The starting design is an antibody Fv that sits across a stretch of loop and the adjoining helices of an acyl carrier protein from Actinomycetota.

Target sequence: MSEEIQQQLRTFIVEEIFGDSGMEVPADMPLLSGFLDSFGLMQLLNFIEDTYDVAIANREVVDENFASLGAVAAFVGRKLAGKE

Starting design: VH: EVQLVESGAEVKKPGASVKVSCKASGYTFTYYYMHWVRQAPGQRLEWMGWIIPEVGGTKYSQKFQDRVTITRDTSASTAYMELSSLRSEDTAIYYCARSAELTLESILEGSSLYIEYWGQGTLVTVSS VL: QSALTQPASVSGSPGQSITISCTGTSSEDVNLDGVSWFQQHPGKAPKLMLYDVSKRSSGVSSRFSGSKSGNTASLTISGLQAEDEADYYCSSIAKNYMWVFGGGTKLTVL

Every structure and outcome here is computed, and no binding has been measured. Antibody residues carry VH or VL and are numbered sequentially along each chain; all others belong to the target.

CDR-H3 follows the target from Leu32 to Leu41, hydrogen bonding to Ser33, Asp37 and Ser38, while VH Leu104 reaches Val61, Val62 and Asp63. VH Tyr33 lies against Phe35 and bonds to its backbone, and CDR-H2 covers Phe18, Met23, Pro26 and Met29. From CDR-L3, VL Asn96 meets Glu16 through Gly19, and VL Tyr97 spans Ile17, Phe18, Asp37 and Gly40.

The first mutant combines VH Ser99 to Asp with VH Leu102 to Met and is predicted to be deleterious. The leucine rests against Asp37 and makes a main-chain hydrogen bond with Ser33, whereas methionine only skims this loop. The aspartate gives up the serine's faint contact with Gly34. Either mutation could be responsible, and the starting design remains the current lead.

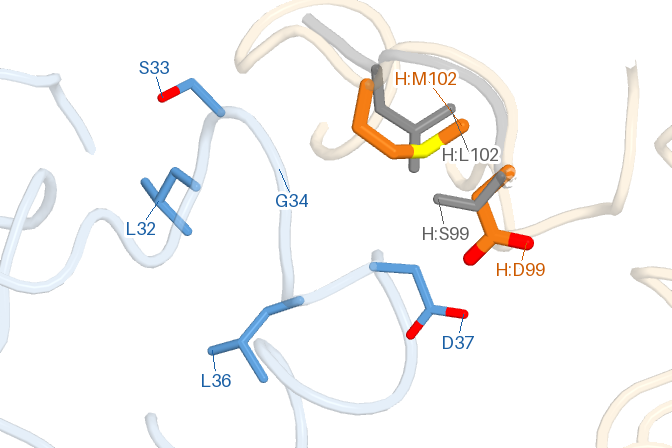
VH Leu102 to Met and VH Ser99 to Asp near Leu32, Ser33, Gly34, Leu36 and Asp37, with old side chains gray, new ones orange and target residues blue. These views use one predicted model apiece and draw its polar contacts as dashes; the text counts only contacts that most of the models share.

VH Ser112 to Tyr with VL Asn96 to Val underperforms badly in silico. The tyrosine settles against Asp37 and Phe39, where serine made little contact. Valine still covers Phe18 and Gly19 but, having no polar group, loses the asparagine's bonds to the backbone of Glu16 and Ile17. The cost of added bulk cannot be separated from that of removing the amide.

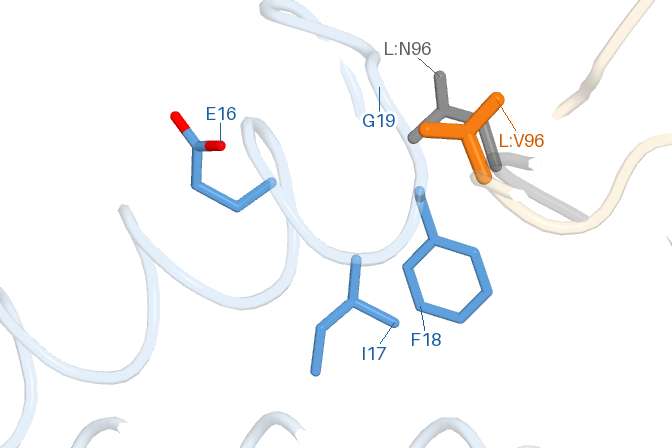
VL Asn96 to Val beside Glu16, Ile17, Phe18 and Gly19.

Pairing VH Val55 to Phe with VH Ser112 to Lys is predicted to be deleterious. The phenylalanine adds Met23, Glu24 and Phe35 to the valine's contacts with Pro26 and Met29, and the lysine bonds to Ser38 and leans on Phe39. Elsewhere, though, VH Ile52 leaves Met23 and VL Asn96 loses its bonds to Glu16 and Ile17. The larger side chains may gain their contacts by nudging the rest of the interface out of place.

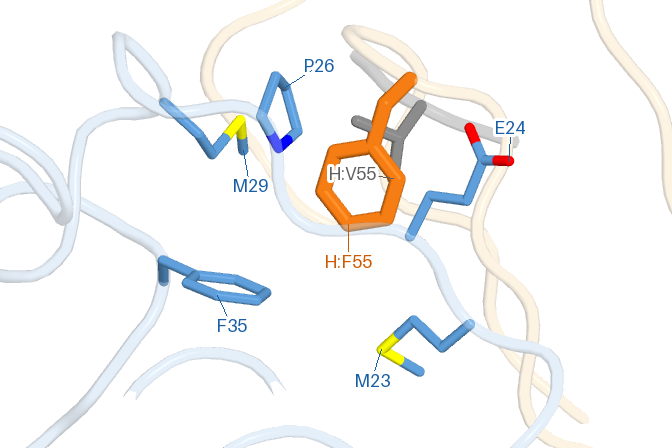
VH Val55 to Phe with Met23, Glu24, Pro26, Met29 and Phe35.

A mutant carrying VH Tyr33 to Val and VH Leu104 to Phe underperforms the current lead in silico. Valine still touches Phe35 but cannot hydrogen bond to its backbone. Phenylalanine meets the same residues as leucine did, Leu32 and Val61 through Asp63, so its ring finds no new partner. VL Asn96 again loses its bonds to the target backbone.

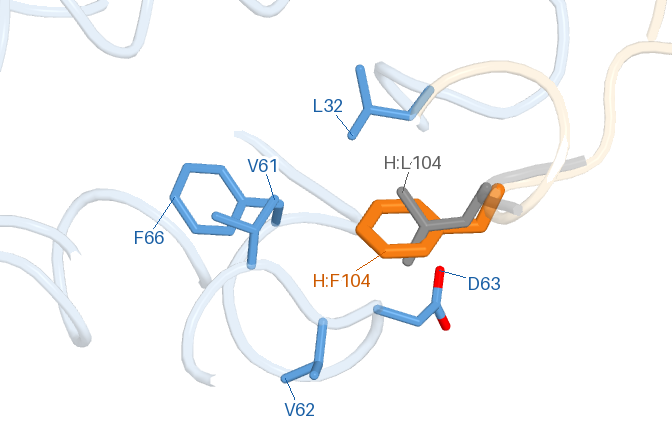
VH Leu104 to Phe among Leu32, Val61, Val62, Asp63 and Phe66.

VH Tyr32 to Phe together with VL Asn96 to His is predicted to be beneficial. Histidine retains the asparagine's contacts and adds a hydrogen bond to the backbone of Gly19; a flat, polar ring plausibly suits this exposed main chain. VH residue 32 is peripheral with either side chain, but VH Tyr31 now meets Pro30, VH Val55 meets Met23 and VH Leu113 meets Gly34. Neither mutation can be credited alone, and both are carried forward in what becomes the current lead.

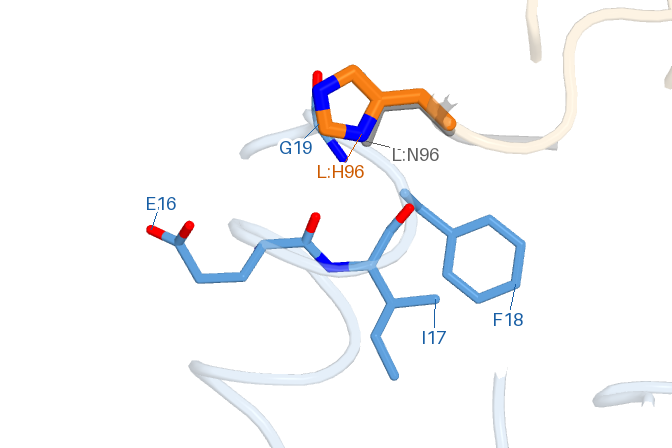
VL Asn96 to His alongside Glu16, Ile17, Phe18 and Gly19.

With VH Glu101 to Leu and VH Thr103 to Trp, the design underperforms by a wide margin in silico. Leucine lies closer against Ser33 and Gly34 than glutamate did, but tryptophan loses even the threonine's light touch on Leu32. Between them, VH Leu102 loses its main-chain bond to Ser33, and the recently gained Pro30 and Met23 contacts disappear. Changing both neighbours may distort this part of CDR-H3.

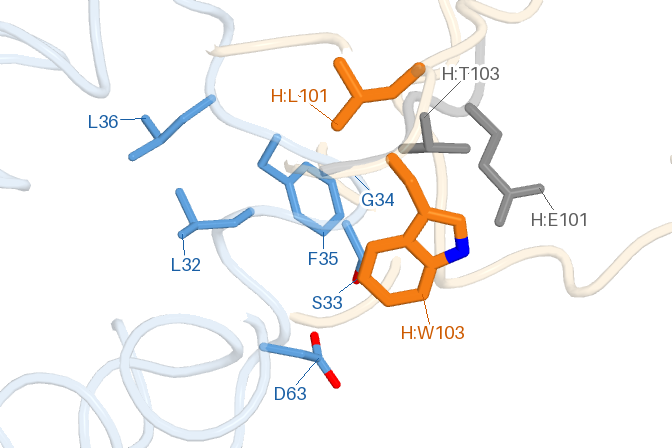
VH Glu101 to Leu and VH Thr103 to Trp, shown with Leu32 through Leu36 and Asp63.

On its own, VH Tyr33 to Pro is predicted to be strongly deleterious. In the current lead, the tyrosine touches both Phe18 and Phe35 and bonds to the Phe35 backbone. The mutant cannot be placed reliably on the target, so there are no new contacts to read. Proline removes the aromatic ring and hydroxyl and may also strain the antibody's backbone.

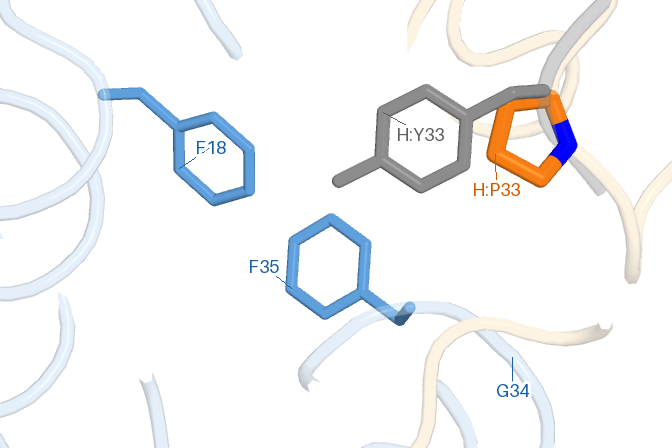
VH Tyr33 to Pro, overlaid on the earlier design's pose, with Phe18, Gly34 and Phe35.

VH Leu104 to Lys underperforms in silico. Leucine sits against Val61, Val62 and Asp63, while lysine merely brushes Leu32 and Val62 and forms no salt bridge with Asp63. The valines probably make this patch a poor home for a charge. New contacts appear elsewhere, including VL Asn31 and VL Asp33 with Phe39, but the bond from VH Leu102 to Ser33 is lost.

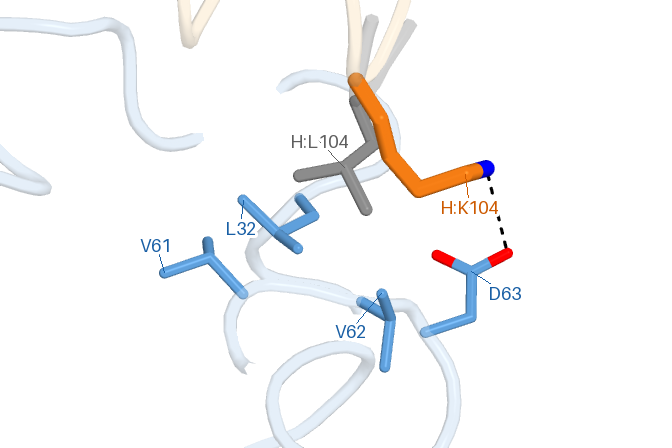
VH Leu104 to Lys near Leu32, Val61, Val62 and Asp63.

The combination of VH Tyr33 to Asp and VH Leu102 to Phe is predicted to be highly deleterious. Short and charged, aspartate scarcely reaches Gly34 and Phe35, forfeiting the tyrosine's aromatic contacts and hydrogen bond. Phenylalanine stays against Asp37 but without the main-chain bond to Ser33, and both VH Trp50 and VH Val55 come away from Met23. Both mutations remove interactions, so their shares are uncertain.

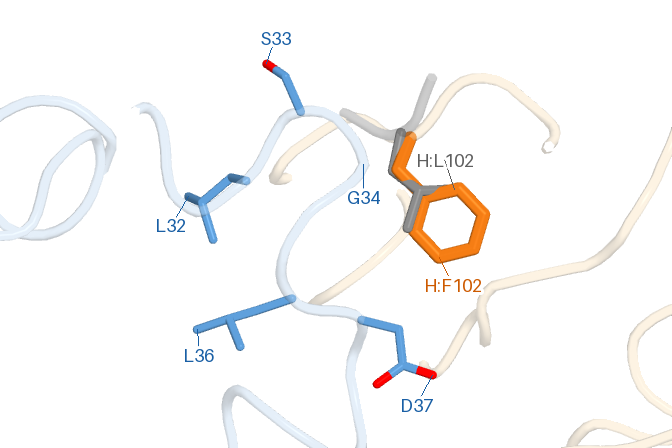
VH Leu102 to Phe beside Leu32, Ser33, Gly34, Leu36 and Asp37.

Introducing VH Ile107 to Gly with VH Ser112 to Gln gives a mutant that underperforms in silico. Isoleucine fills the space among Leu32, Asp37, Ser38 and Leu41, and glycine leaves only a trace of contact with Ser38. Glutamine gains a firmer contact with Asp37. The vacated hydrophobic space is a likely cost, although every larger residue tried so far at VH position 112 has also come with a decline.

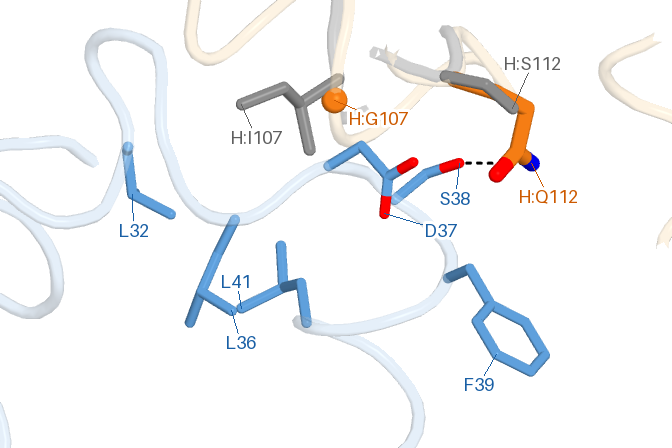
VH Ile107 to Gly and VH Ser112 to Gln with Leu32, Leu36, Asp37, Ser38, Phe39 and Leu41.

VH Tyr33 to Phe plus VH Leu113 to Ile is predicted to be deleterious. Phenylalanine preserves the contacts with Phe18 and Phe35 but lacks the hydroxyl for bonding to the Phe35 backbone. Isoleucine keeps the main-chain bond to Asp37 while trading Gly34 for Phe35 and Leu36. The missing hydroxyl is the more obvious suspect, though this pair cannot establish that.

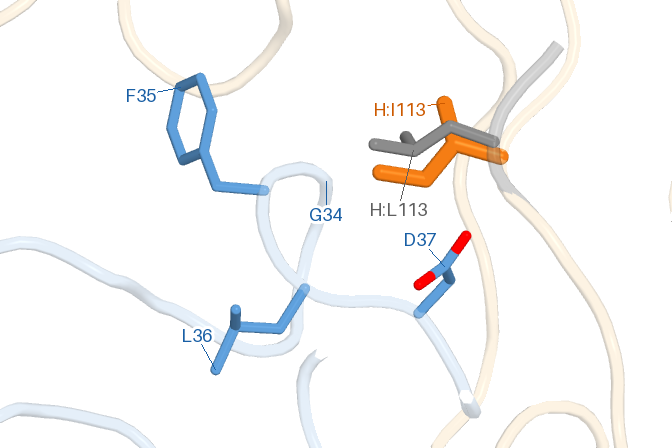
VH Leu113 to Ile next to Gly34, Phe35, Leu36 and Asp37.

The single mutation VL His96 to Tyr is predicted to be neutral, and histidine stays in the current lead. Tyrosine lies against Glu16, Phe18 and Gly19 without any of the histidine's hydrogen bonds. Those bonds therefore appear dispensable when a broad ring covers the site, which also cautions against blaming the earlier valine mutant on lost bonds alone.

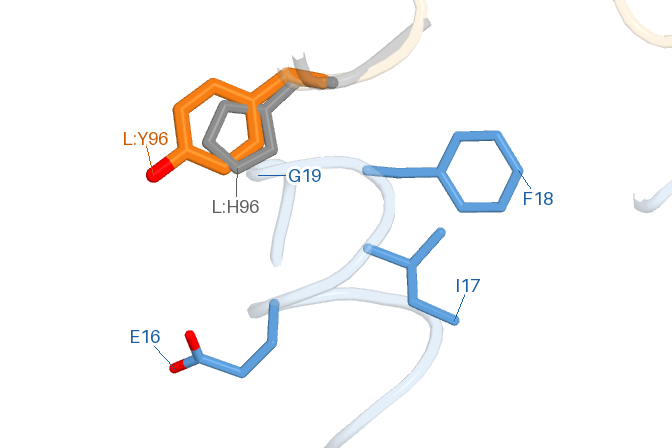
VL His96 to Tyr with Glu16, Ile17, Phe18 and Gly19.

Taken alone, VH Tyr33 to Phe underperforms in silico. The ring still meets Phe18 and Phe35, but the hydrogen bond to Phe35 is gone, as are the bonds from VH Leu102 to Ser33 and from VL Tyr97 to Gly40. Since only a hydroxyl has been removed, that group seems to help hold the wider interface in register. Its loss could also account for the earlier pairing with VH Leu113 to Ile.

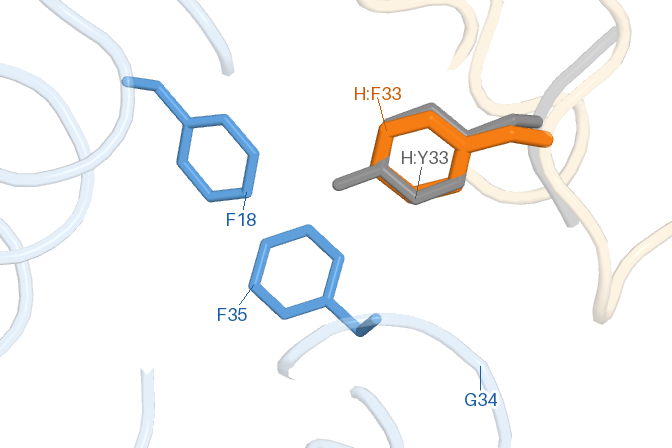
VH Tyr33 to Phe against Phe18, Gly34 and Phe35.

For VH Thr58 to Ser, the predicted effect is neutral. Threonine only grazes Asp20, and serine makes no lasting contact, so the methyl group at this edge of the interface seems to matter little. The current lead keeps its threonine.

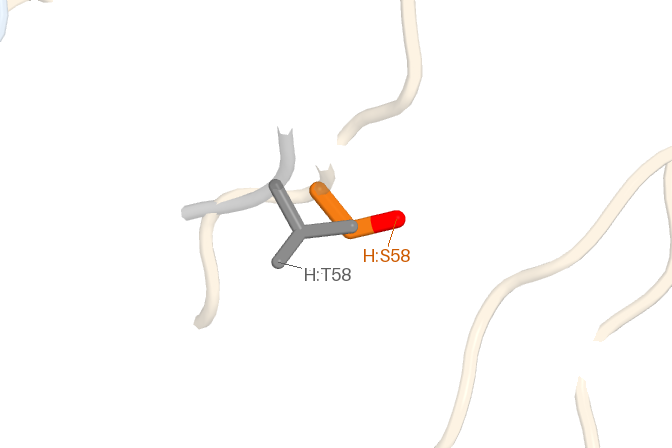
VH Thr58 to Ser, with no target residue near enough to draw.

VH Ser99 to Ile with VH Ser111 to Gly underperforms severely in silico. Isoleucine is as marginal to Gly34 as serine was, and glycine maintains the main-chain bonds to Ser38, although VH Leu102 loses its bond to Ser33. These contacts hardly explain so large a drop. Bulk at the base of CDR-H3, or extra flexibility within it, might unsettle the loop.

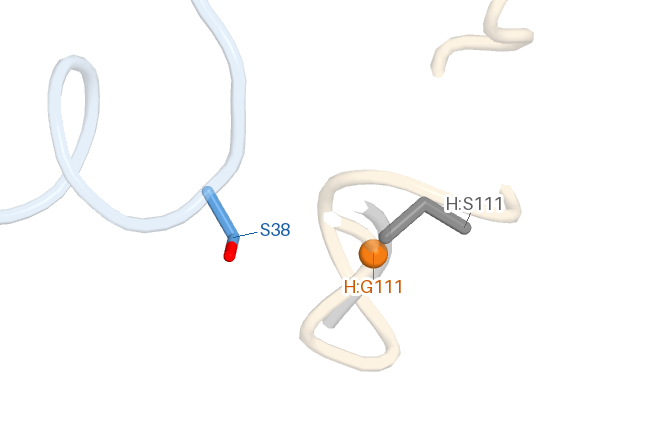
VH Ser111 to Gly beside Ser38.

Changing VH Tyr31 to Leu and VH Leu113 to Pro is predicted to be deleterious. Leucine gives up the tyrosine's close contact with Met29 and Pro30. Proline still touches Asp37, but it has no backbone NH and the hydrogen bond to that residue disappears. Main-chain bonds from VH Gly110 and VH Ser111 to Ser38 go too, suggesting that the proline disturbs the whole segment, though the mutations are not separated.

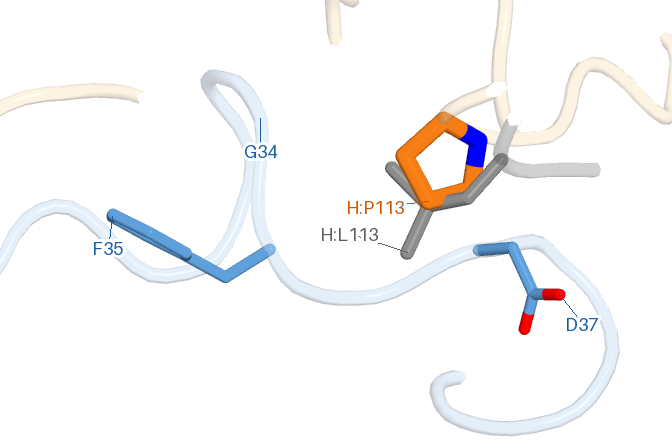
VH Leu113 to Pro with Gly34, Phe35 and Asp37.

VH Thr30 to Ala outperforms the current lead in silico and is kept. Neither threonine nor alanine makes a persistent contact with the target, so direct interactions do not explain the gain. An indirect effect on how CDR-H1 and its neighbours sit is possible.

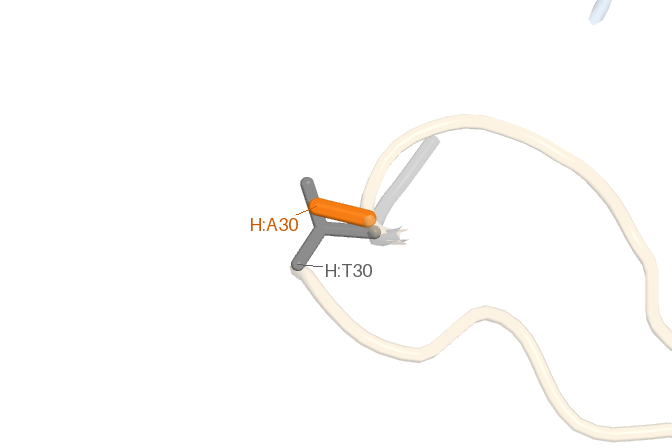
VH Thr30 to Ala, with no target residue within drawing range.

The best design overall thus carries VH Thr30 to Ala, VH Tyr32 to Phe and VL Asn96 to His. It far outperforms the starting design in silico, and its interface is predicted with confidence.

Final design: VH: EVQLVESGAEVKKPGASVKVSCKASGYTFAYFYMHWVRQAPGQRLEWMGWIIPEVGGTKYSQKFQDRVTITRDTSASTAYMELSSLRSEDTAIYYCARSAELTLESILEGSSLYIEYWGQGTLVTVSS VL: QSALTQPASVSGSPGQSITISCTGTSSEDVNLDGVSWFQQHPGKAPKLMLYDVSKRSSGVSSRFSGSKSGNTASLTISGLQAEDEADYYCSSIAKHYMWVFGGGTKLTVL

In this model, VH Phe32 rests against Gly34 and VH Val55 makes a main-chain bond with Glu24. VH Glu54 touches Met29 but also lies near Asp28, a potentially repulsive pairing.

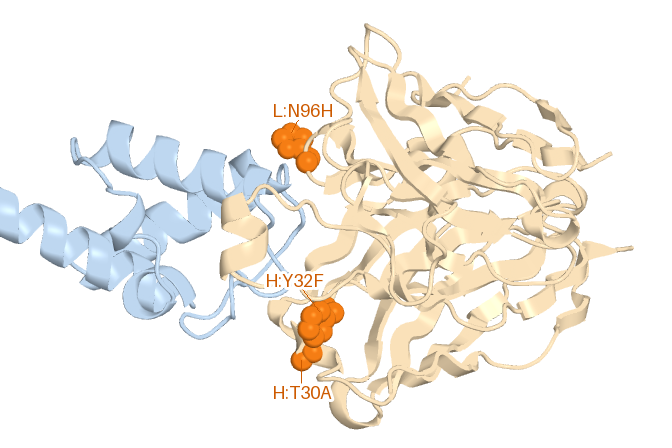
The whole final complex, with the target pale blue, the binder pale orange and side chains that differ from the start as orange spheres.

For this target, the predictions favor a binder that covers the hydrophobic patches while hydrogen bonding to the exposed backbone between them. The clearest preference is tyrosine at VH position 33, its ring against Phe18 and Phe35 and its hydroxyl available to the Phe35 backbone. Aliphatic side chains suit VH 104, against Val61 and Val62, and probably VH 107, between Leu32 and Leu41. Histidine or tyrosine serves at VL 96 over Phe18 and Gly19, and alanine is preferred to threonine at VH 30. VH Trp50, VH Lys59 and VL Tyr97 also hold the interface around Phe18, although none was mutated.

The models also favor preserving the CDR-H3 main-chain bonds, from VH Leu102 to Ser33, VH Gly110 and VH Ser111 to Ser38, and VH Leu113 to Asp37. They argue against replacing VH Tyr33 or putting lysine at VH 104. On the weaker evidence of paired mutations, they also discourage larger residues at VH 99 and VH 112, and glycine or proline substitutions within CDR-H3. Extra local contact is not enough to justify a mutation, particularly when established hydrogen bonds give way elsewhere.